# A nanobody against a GFA family protein

The target is a GFA family protein from Alphaproteobacteria.

Target sequence: MSELQLDGGCLCGAVRFECRSKVLNAYKCHCRECQQSSGGGFMGVMWVHDRGFRFVKGEPKFHMSVPSAGRELHRGFCADCGATVIVRNTAAKGLLFIVPSALDDPSVFAPRMEIWTGRAYGWDLIDATTPTFEGQPSDQEMLSFATF

Starting nanobody, numbered sequentially along the chain: EVQLVESGGGLVQAGDSLRLSCTASGRTFKLPAMAWFRQAPGKEREFVSVISLIDDYTDYADSVRGRFSISADSAKNTVYLQMNSLKPEDTAVYYCAVSNRLYLFSDDDEDEYTHWGQGTQVTVSS

All structures and changes in binding described here come from computation, and none has been checked by experiment.

## CDR2 and the CDR3 loop

Round 1 makes the binder edits D56Y, R101L and F105S. D56 forms a salt bridge with target R51, R101 only grazes target D139 and L143, and F105 lies against target G70, R71 and A91. The set is predicted to weaken binding severely. The variant has no reliable placement, so its contacts are unknown, though giving up both a charge pair and an aromatic surface may be costly.

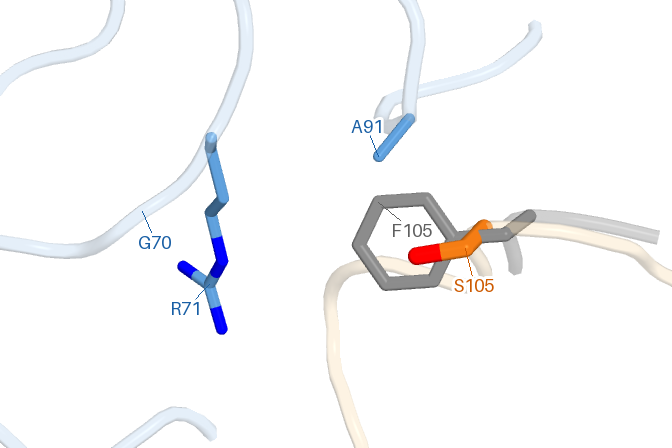
F105S beside target G70, R71 and A91, with the old side chain gray, the new one orange and target residues blue. Only one of the repeated predictions is pictured each time, with dashes for its possible hydrogen bonds; the text goes by what most predictions agree on, which may be fewer bonds.

Round 2 tries I54E and F105W, where I54 rests on target L95 and F148 and F105 covers the target's R71 patch. Predicted binding diminishes sharply, and the model cannot settle on a pose. A carboxylate would suit that hydrophobic site at 54 poorly, but the tryptophan may share the blame.

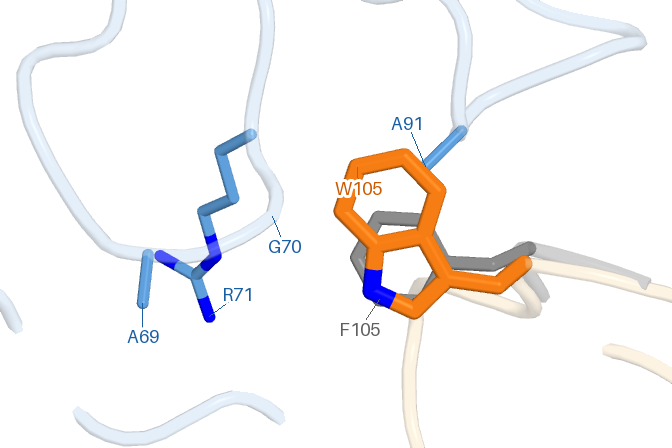
F105W, laid onto the parent's pose, near target G70, R71 and A91.

In round 3, F105W comes with Y57H and Y103L. Y57 leans on target K93, while Y103 touches target R71, N89, A91 and A92. These edits are predicted to be very damaging. No trustworthy complex emerges; reshaping three aromatic side chains at once may disturb too much of the binding surface.

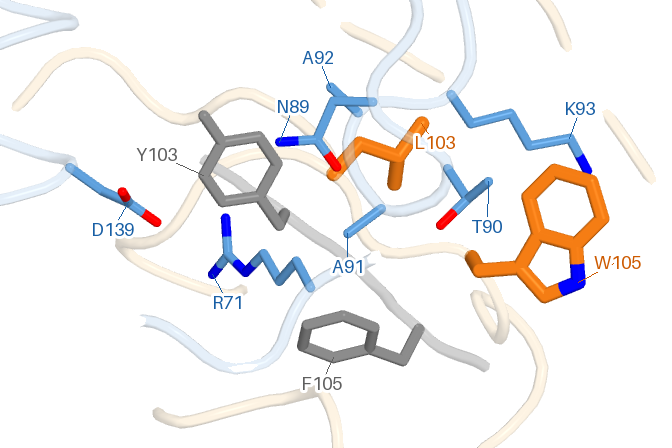
Y103L and F105W near target R71, N89, A91 and A92.

Round 4 pairs L102Q with Y103V. L102 contacts target W47, D139 and L143, with a backbone hydrogen bond to D139, and Y103 lies along target N89, A91 and A92. The pair is predicted to weaken binding greatly, leaving the pose uncertain. A polar amide at 102 and a short side chain at 103 would probably cover this area less well.

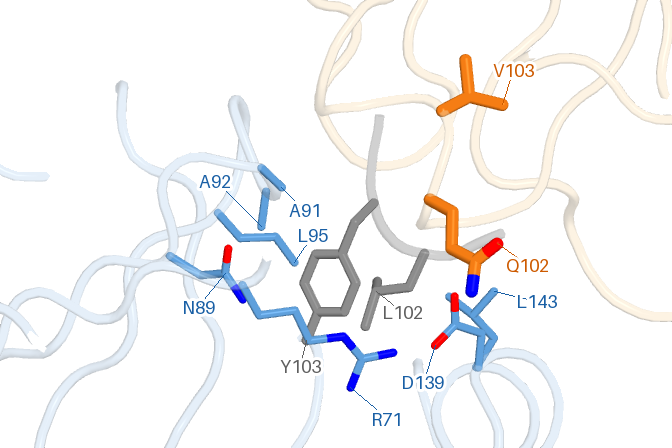
Y103V and L102Q, laid onto the parent's pose, near target R71, A91, L95 and L143.

Round 5 introduces I54L, at the contact with target L95 and F148, and F105E, at the contact with target G70, R71 and A91. Together they are predicted to strengthen binding, and the variant becomes the parent. L54 keeps its partners and also reaches target W47, while E105 makes a salt bridge with R71. Binder K30 gains a hydrogen bond to the target's L143 backbone, and binder P32 meets F148. Better hydrophobic fit and the charge pair are both plausible explanations.

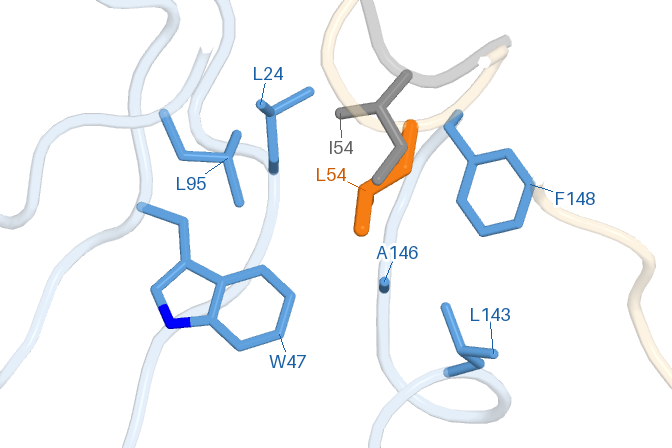
I54L among target W47, L95 and F148.

## Around target W47, L143 and F148

Round 6 combines P32L, L54I and R101F. P32 sits against target L143 and F148, L54 against target W47, L95 and F148, and R101 at the fringe of target D139 and L143. A large loss of binding is predicted, with no dependable pose. Isoleucine at 54 was compatible with a pose in the starting design, so I suspect the other edits contribute, perhaps by changing loop shape.

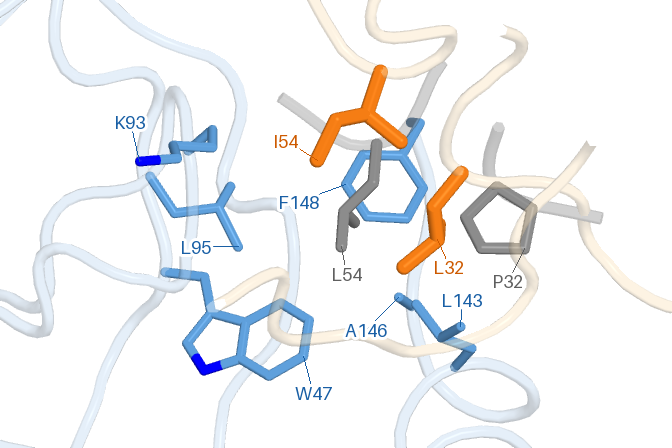
L54I and P32L near target W47, L95, L143 and F148.

Round 7 tests N100T and L102Y. N100 has a backbone hydrogen bond to target Q140, and L102 nestles among target W47, D139 and L143. This pair is predicted to diminish binding. T100 keeps its bond, while Y102 adds contact with target M142 and a hydrogen bond to target R71 but loses the backbone bond to D139. The larger ring may displace the loop, so that the extra contacts bring no net benefit.

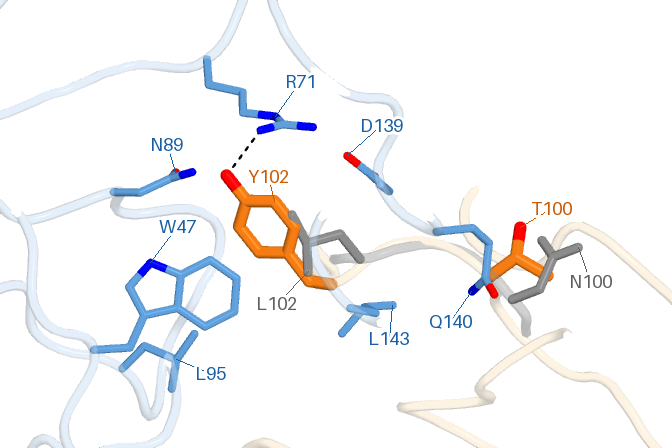
L102Y and N100T near target W47, R71, D139, Q140 and L143.

The edits in round 8 are L54Y, L102I and E105F. Both leucines touch target W47, and E105 pairs with target R71. Binding is predicted to weaken drastically, and the nanobody cannot be placed with confidence. Tyrosine may be too bulky for the site at 54, although the other edits could matter as much.

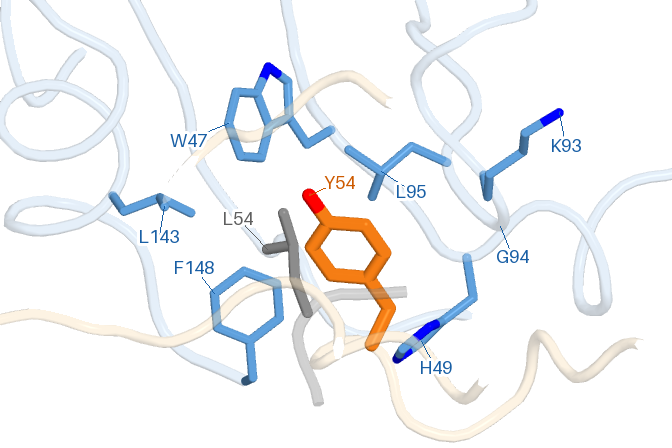
L54Y near target W47, H49, L95 and F148.

## CDR1 and the neighboring loops

Round 9 makes K30R and D55S. K30 has a backbone hydrogen bond to target Q140, bonds to the backbone of target L143 and A146, and touches L143, S144 and F148. D55 bonds to the target's G94 backbone and rests on G94 and L95. The pair is predicted to boost binding and is carried forward. S55 now makes a backbone hydrogen bond to target H49 and bonds to the target's K93 backbone. R30 keeps the Q140 bond and the contacts with L143 and F148, but lacks the lysine's other bonds. A small, neutral hydroxyl may fit beside the target's backbone better than a carboxylate, though neither edit is tested alone.

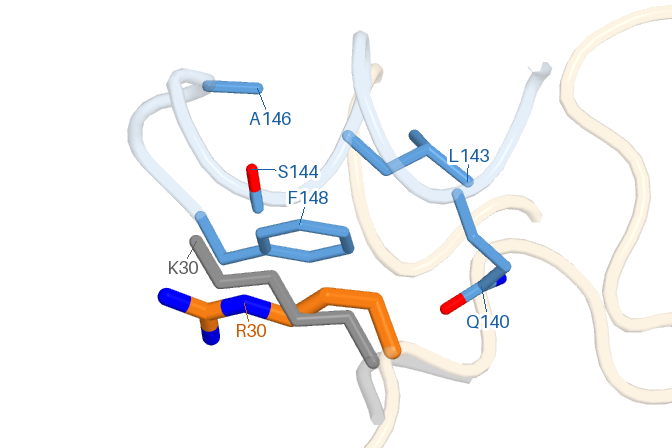
K30R beside target Q140, L143, A146 and F148.

Round 10 tries R101P and L102A. R101 has only marginal contact with target D139 and L143, whereas L102 engages both, along with target W47. The edits are predicted to be highly damaging, and no convincing pose results. Alanine removes most of the leucine's hydrophobic surface, and proline may force a different bend in CDR3.

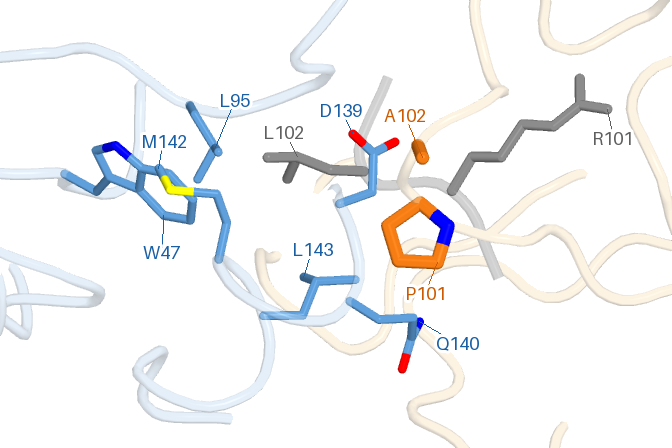
L102A and R101P, laid onto the parent's pose, near target W47, D139 and L143.

Round 11 brings N100S, Y103F and L104I. N100 bonds through its backbone to target Q140, and Y103 touches target R71, N89, A91, A92 and D139. L104 shares a backbone hydrogen bond with target A91 and rests on target K93. The combination is predicted to be advantageous and becomes the parent. F103 stays against A91 and A92 but exchanges its polar neighbors for target W47 and L95. S100 keeps the Q140 bond, the backbone of I104 bonds to K93, and binder R30 gains bonds to the backbone of target L143, A146 and F148. Losing the hydroxyl may let the ring settle into a more hydrophobic spot, but the credit belongs to the set.

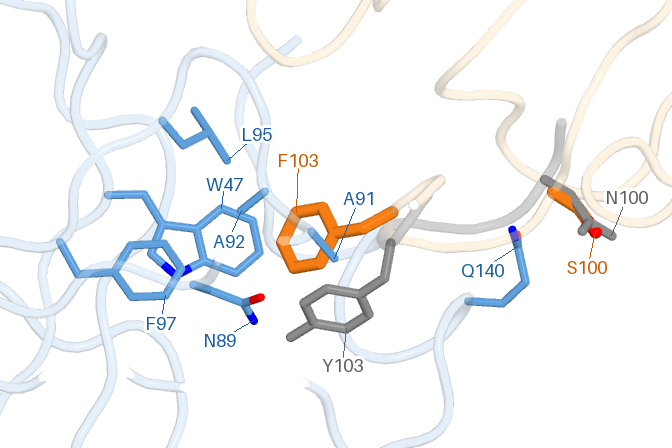
Y103F and N100S near target W47, A91, A92, L95 and Q140.

## The rim at target R51 and K93

Round 12 tests S52F, D56E and D107P. S52 has no consistent target partner, while D56 and D107 form salt bridges with target R51 and K93, respectively. The edits are predicted to be tolerated, with binding about level, and the parent stays. E56 keeps the R51 bridge, and F52 and P107 both lie against K93. Binder L54 gains contact with target L24 and A146, while R30 loses its bonds to the backbone of target L143, A146 and F148. Gains and losses may cancel.

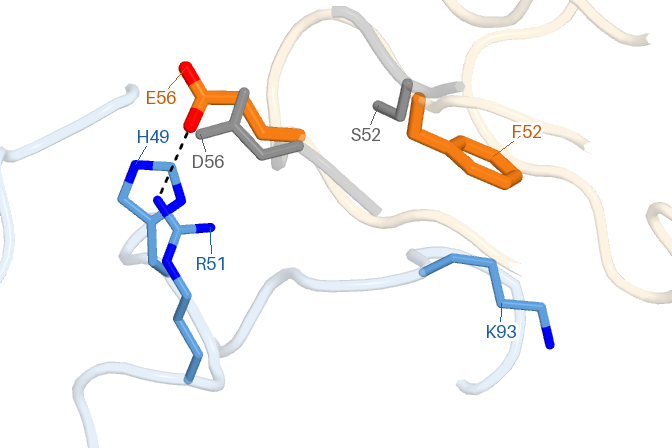
D56E and S52F near target H49, R51 and K93.

Round 13 makes S55D and L102I. S55 hydrogen-bonds with target H49, R51 and K93 and touches G94 and L95; L102 contacts target W47, D139, M142 and L143. A steep fall in binding is predicted. D55 retains only the G94 contact. I102 keeps the leucine's partners, but binder F103 loses W47 and I104 loses its K93 bond. This fits the idea that serine suits position 55, although the branching of isoleucine may also disturb CDR3.

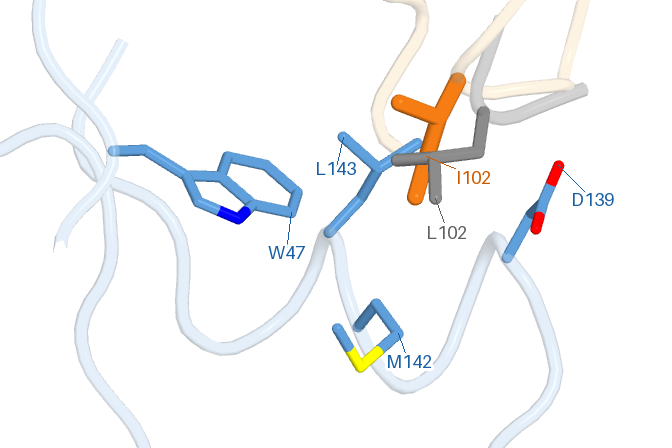
L102I among target W47, D139, M142 and L143.

Round 14 applies S52F and D107P without D56E, again replacing a serine with no steady partner and an aspartate paired with target K93. Binding is predicted to be essentially unchanged, and neither edit is kept. Both new residues touch K93, and the shifts at binder L54 and R30 recur. Comparison with round 12 suggests that aspartate and glutamate serve about equally at 56.

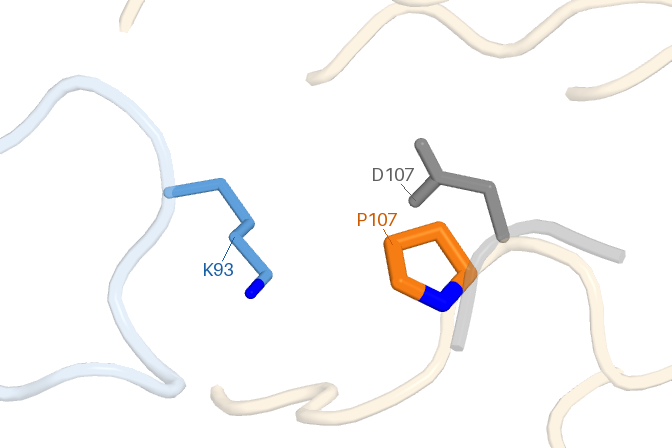
D107P beside target K93.

## Across the three loops

Round 15 combines R30H, Y57V and R101V. R30 bonds to target Q140 and to the backbone of L143, A146 and F148. Y57 rests on target K93, and R101 skims target D139 and L143. The set is predicted to diminish binding greatly. H30 keeps only the Q140 bond and loses contact with F148, V57 hardly reaches K93, and V101 remains peripheral. Binder I104 and E105 also lose their backbone bonds to K93. R30's extra bonds disappeared in round 14 without a net penalty, so the reduced hold on F148 and K93 may matter more.

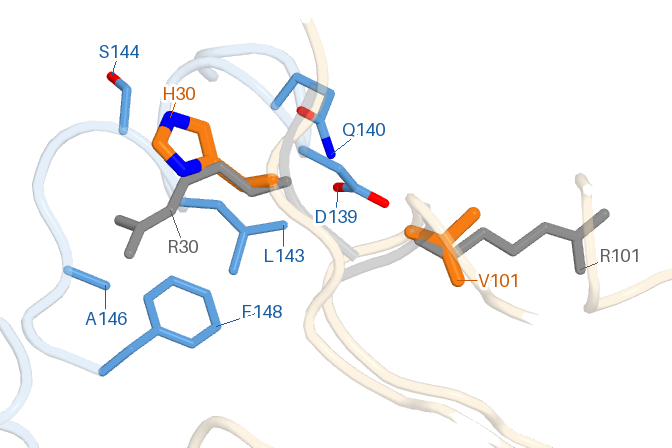
R30H and R101V near target D139, Q140, L143 and F148.

Round 16 tries E105F and S106D. E105 forms a salt bridge with target R71, touches A91 and has a backbone bond to K93, which S106 only brushes. These edits are predicted to be tolerated without a gain, so the parent is retained. F105 lies against R71 and A91 and keeps the backbone bond, while D106 stays marginal. The salt bridge appears replaceable here, perhaps because a ring against arginine compensates.

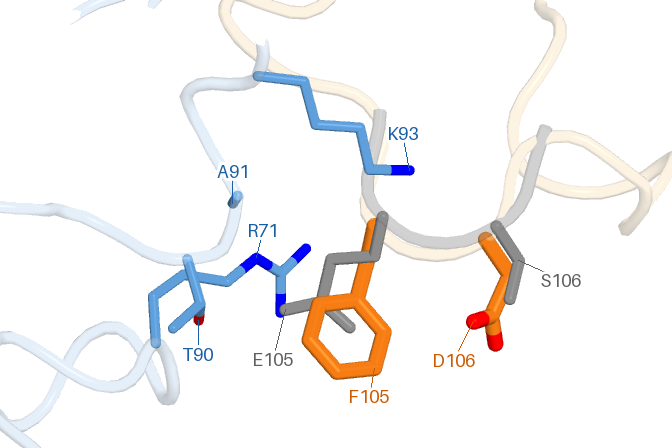
E105F and S106D near target R71, A91 and K93.

Round 17 makes L53I, S100G and I104F. L53 touches target F148, while S100 and I104 bond through their backbones to target Q140 and K93, respectively. Predicted binding weakens sharply. I53 nearly loses F148, G100 keeps its bond, and F104 bonds to the target's A91 backbone instead of K93. R30 also loses its bonds to the target's C-terminal backbone. Poorer coverage of F148 or a more flexible CDR3 could be responsible.

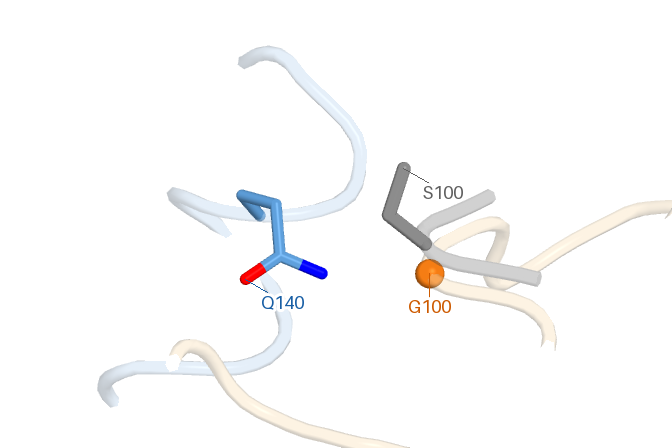
S100G beside target Q140.

Round 18 pairs L54V with S100D. L54 contacts target W47, L95 and F148, and S100 has its backbone bond to target Q140. The pair is predicted to weaken binding. V54 no longer reaches L95, suggesting that it is too short. D100 keeps the bond, so the contacts reveal no cost there, though a charge near target D139 might be unfavorable.

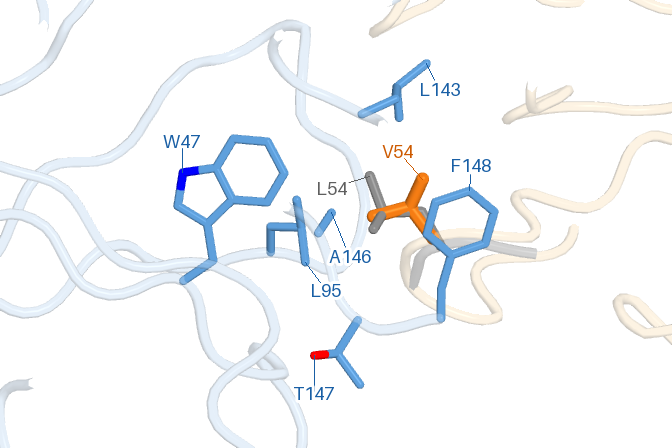
L54V near target W47, L95 and F148.

## What this surface favors

The best design is the parent from round 11, carrying K30R, I54L, D55S, N100S, Y103F, L104I and F105E. It is predicted to bind far more strongly than the starting nanobody, with a confidently modelled interface.

Final sequence: EVQLVESGGGLVQAGDSLRLSCTASGRTFRLPAMAWFRQAPGKEREFVSVISLLSDYTDYADSVRGRFSISADSAKNTVYLQMNSLKPEDTAVYYCAVSSRLFIESDDDEDEYTHWGQGTQVTVSS

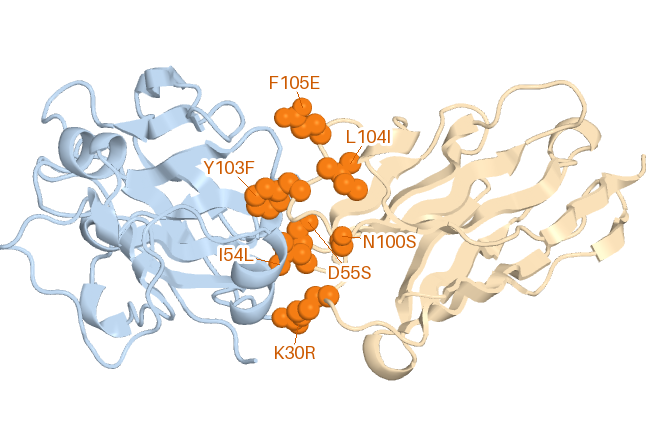
The final complex, with the target pale blue, the binder pale orange and side chains that differ from the start shown as orange spheres.

The predictions favor close hydrophobic coverage of target W47, L95, L143 and F148. Binder L54, L102 and F103 form the center, supported by P32 and L53. Leucine is the best-supported choice at 54 and 102, and phenylalanine at 103.

Around that center, they favor a long basic side chain at binder 30 to reach the target's C-terminal segment, and serine at 55 beside target H49 and the K93 loop. Binder S100, L102 and I104 supply backbone bonds to target Q140, D139 and K93, so loop shape probably matters alongside side-chain chemistry.

The rim looks more forgiving. Either acid works at binder 56 opposite target R51, and the salt bridges from 105 and 107 can be exchanged for nonpolar contact in the combinations tried. Y57 is worth keeping against target K93.

The predictions argue against charge, extra bulk or shortening at binder 54, replacing L102, and shrinking the ring at 103. Every variant that replaces R101 also fares much worse, despite its slight target contact. Because all the edits come in groups, these preferences are inferences from combinations.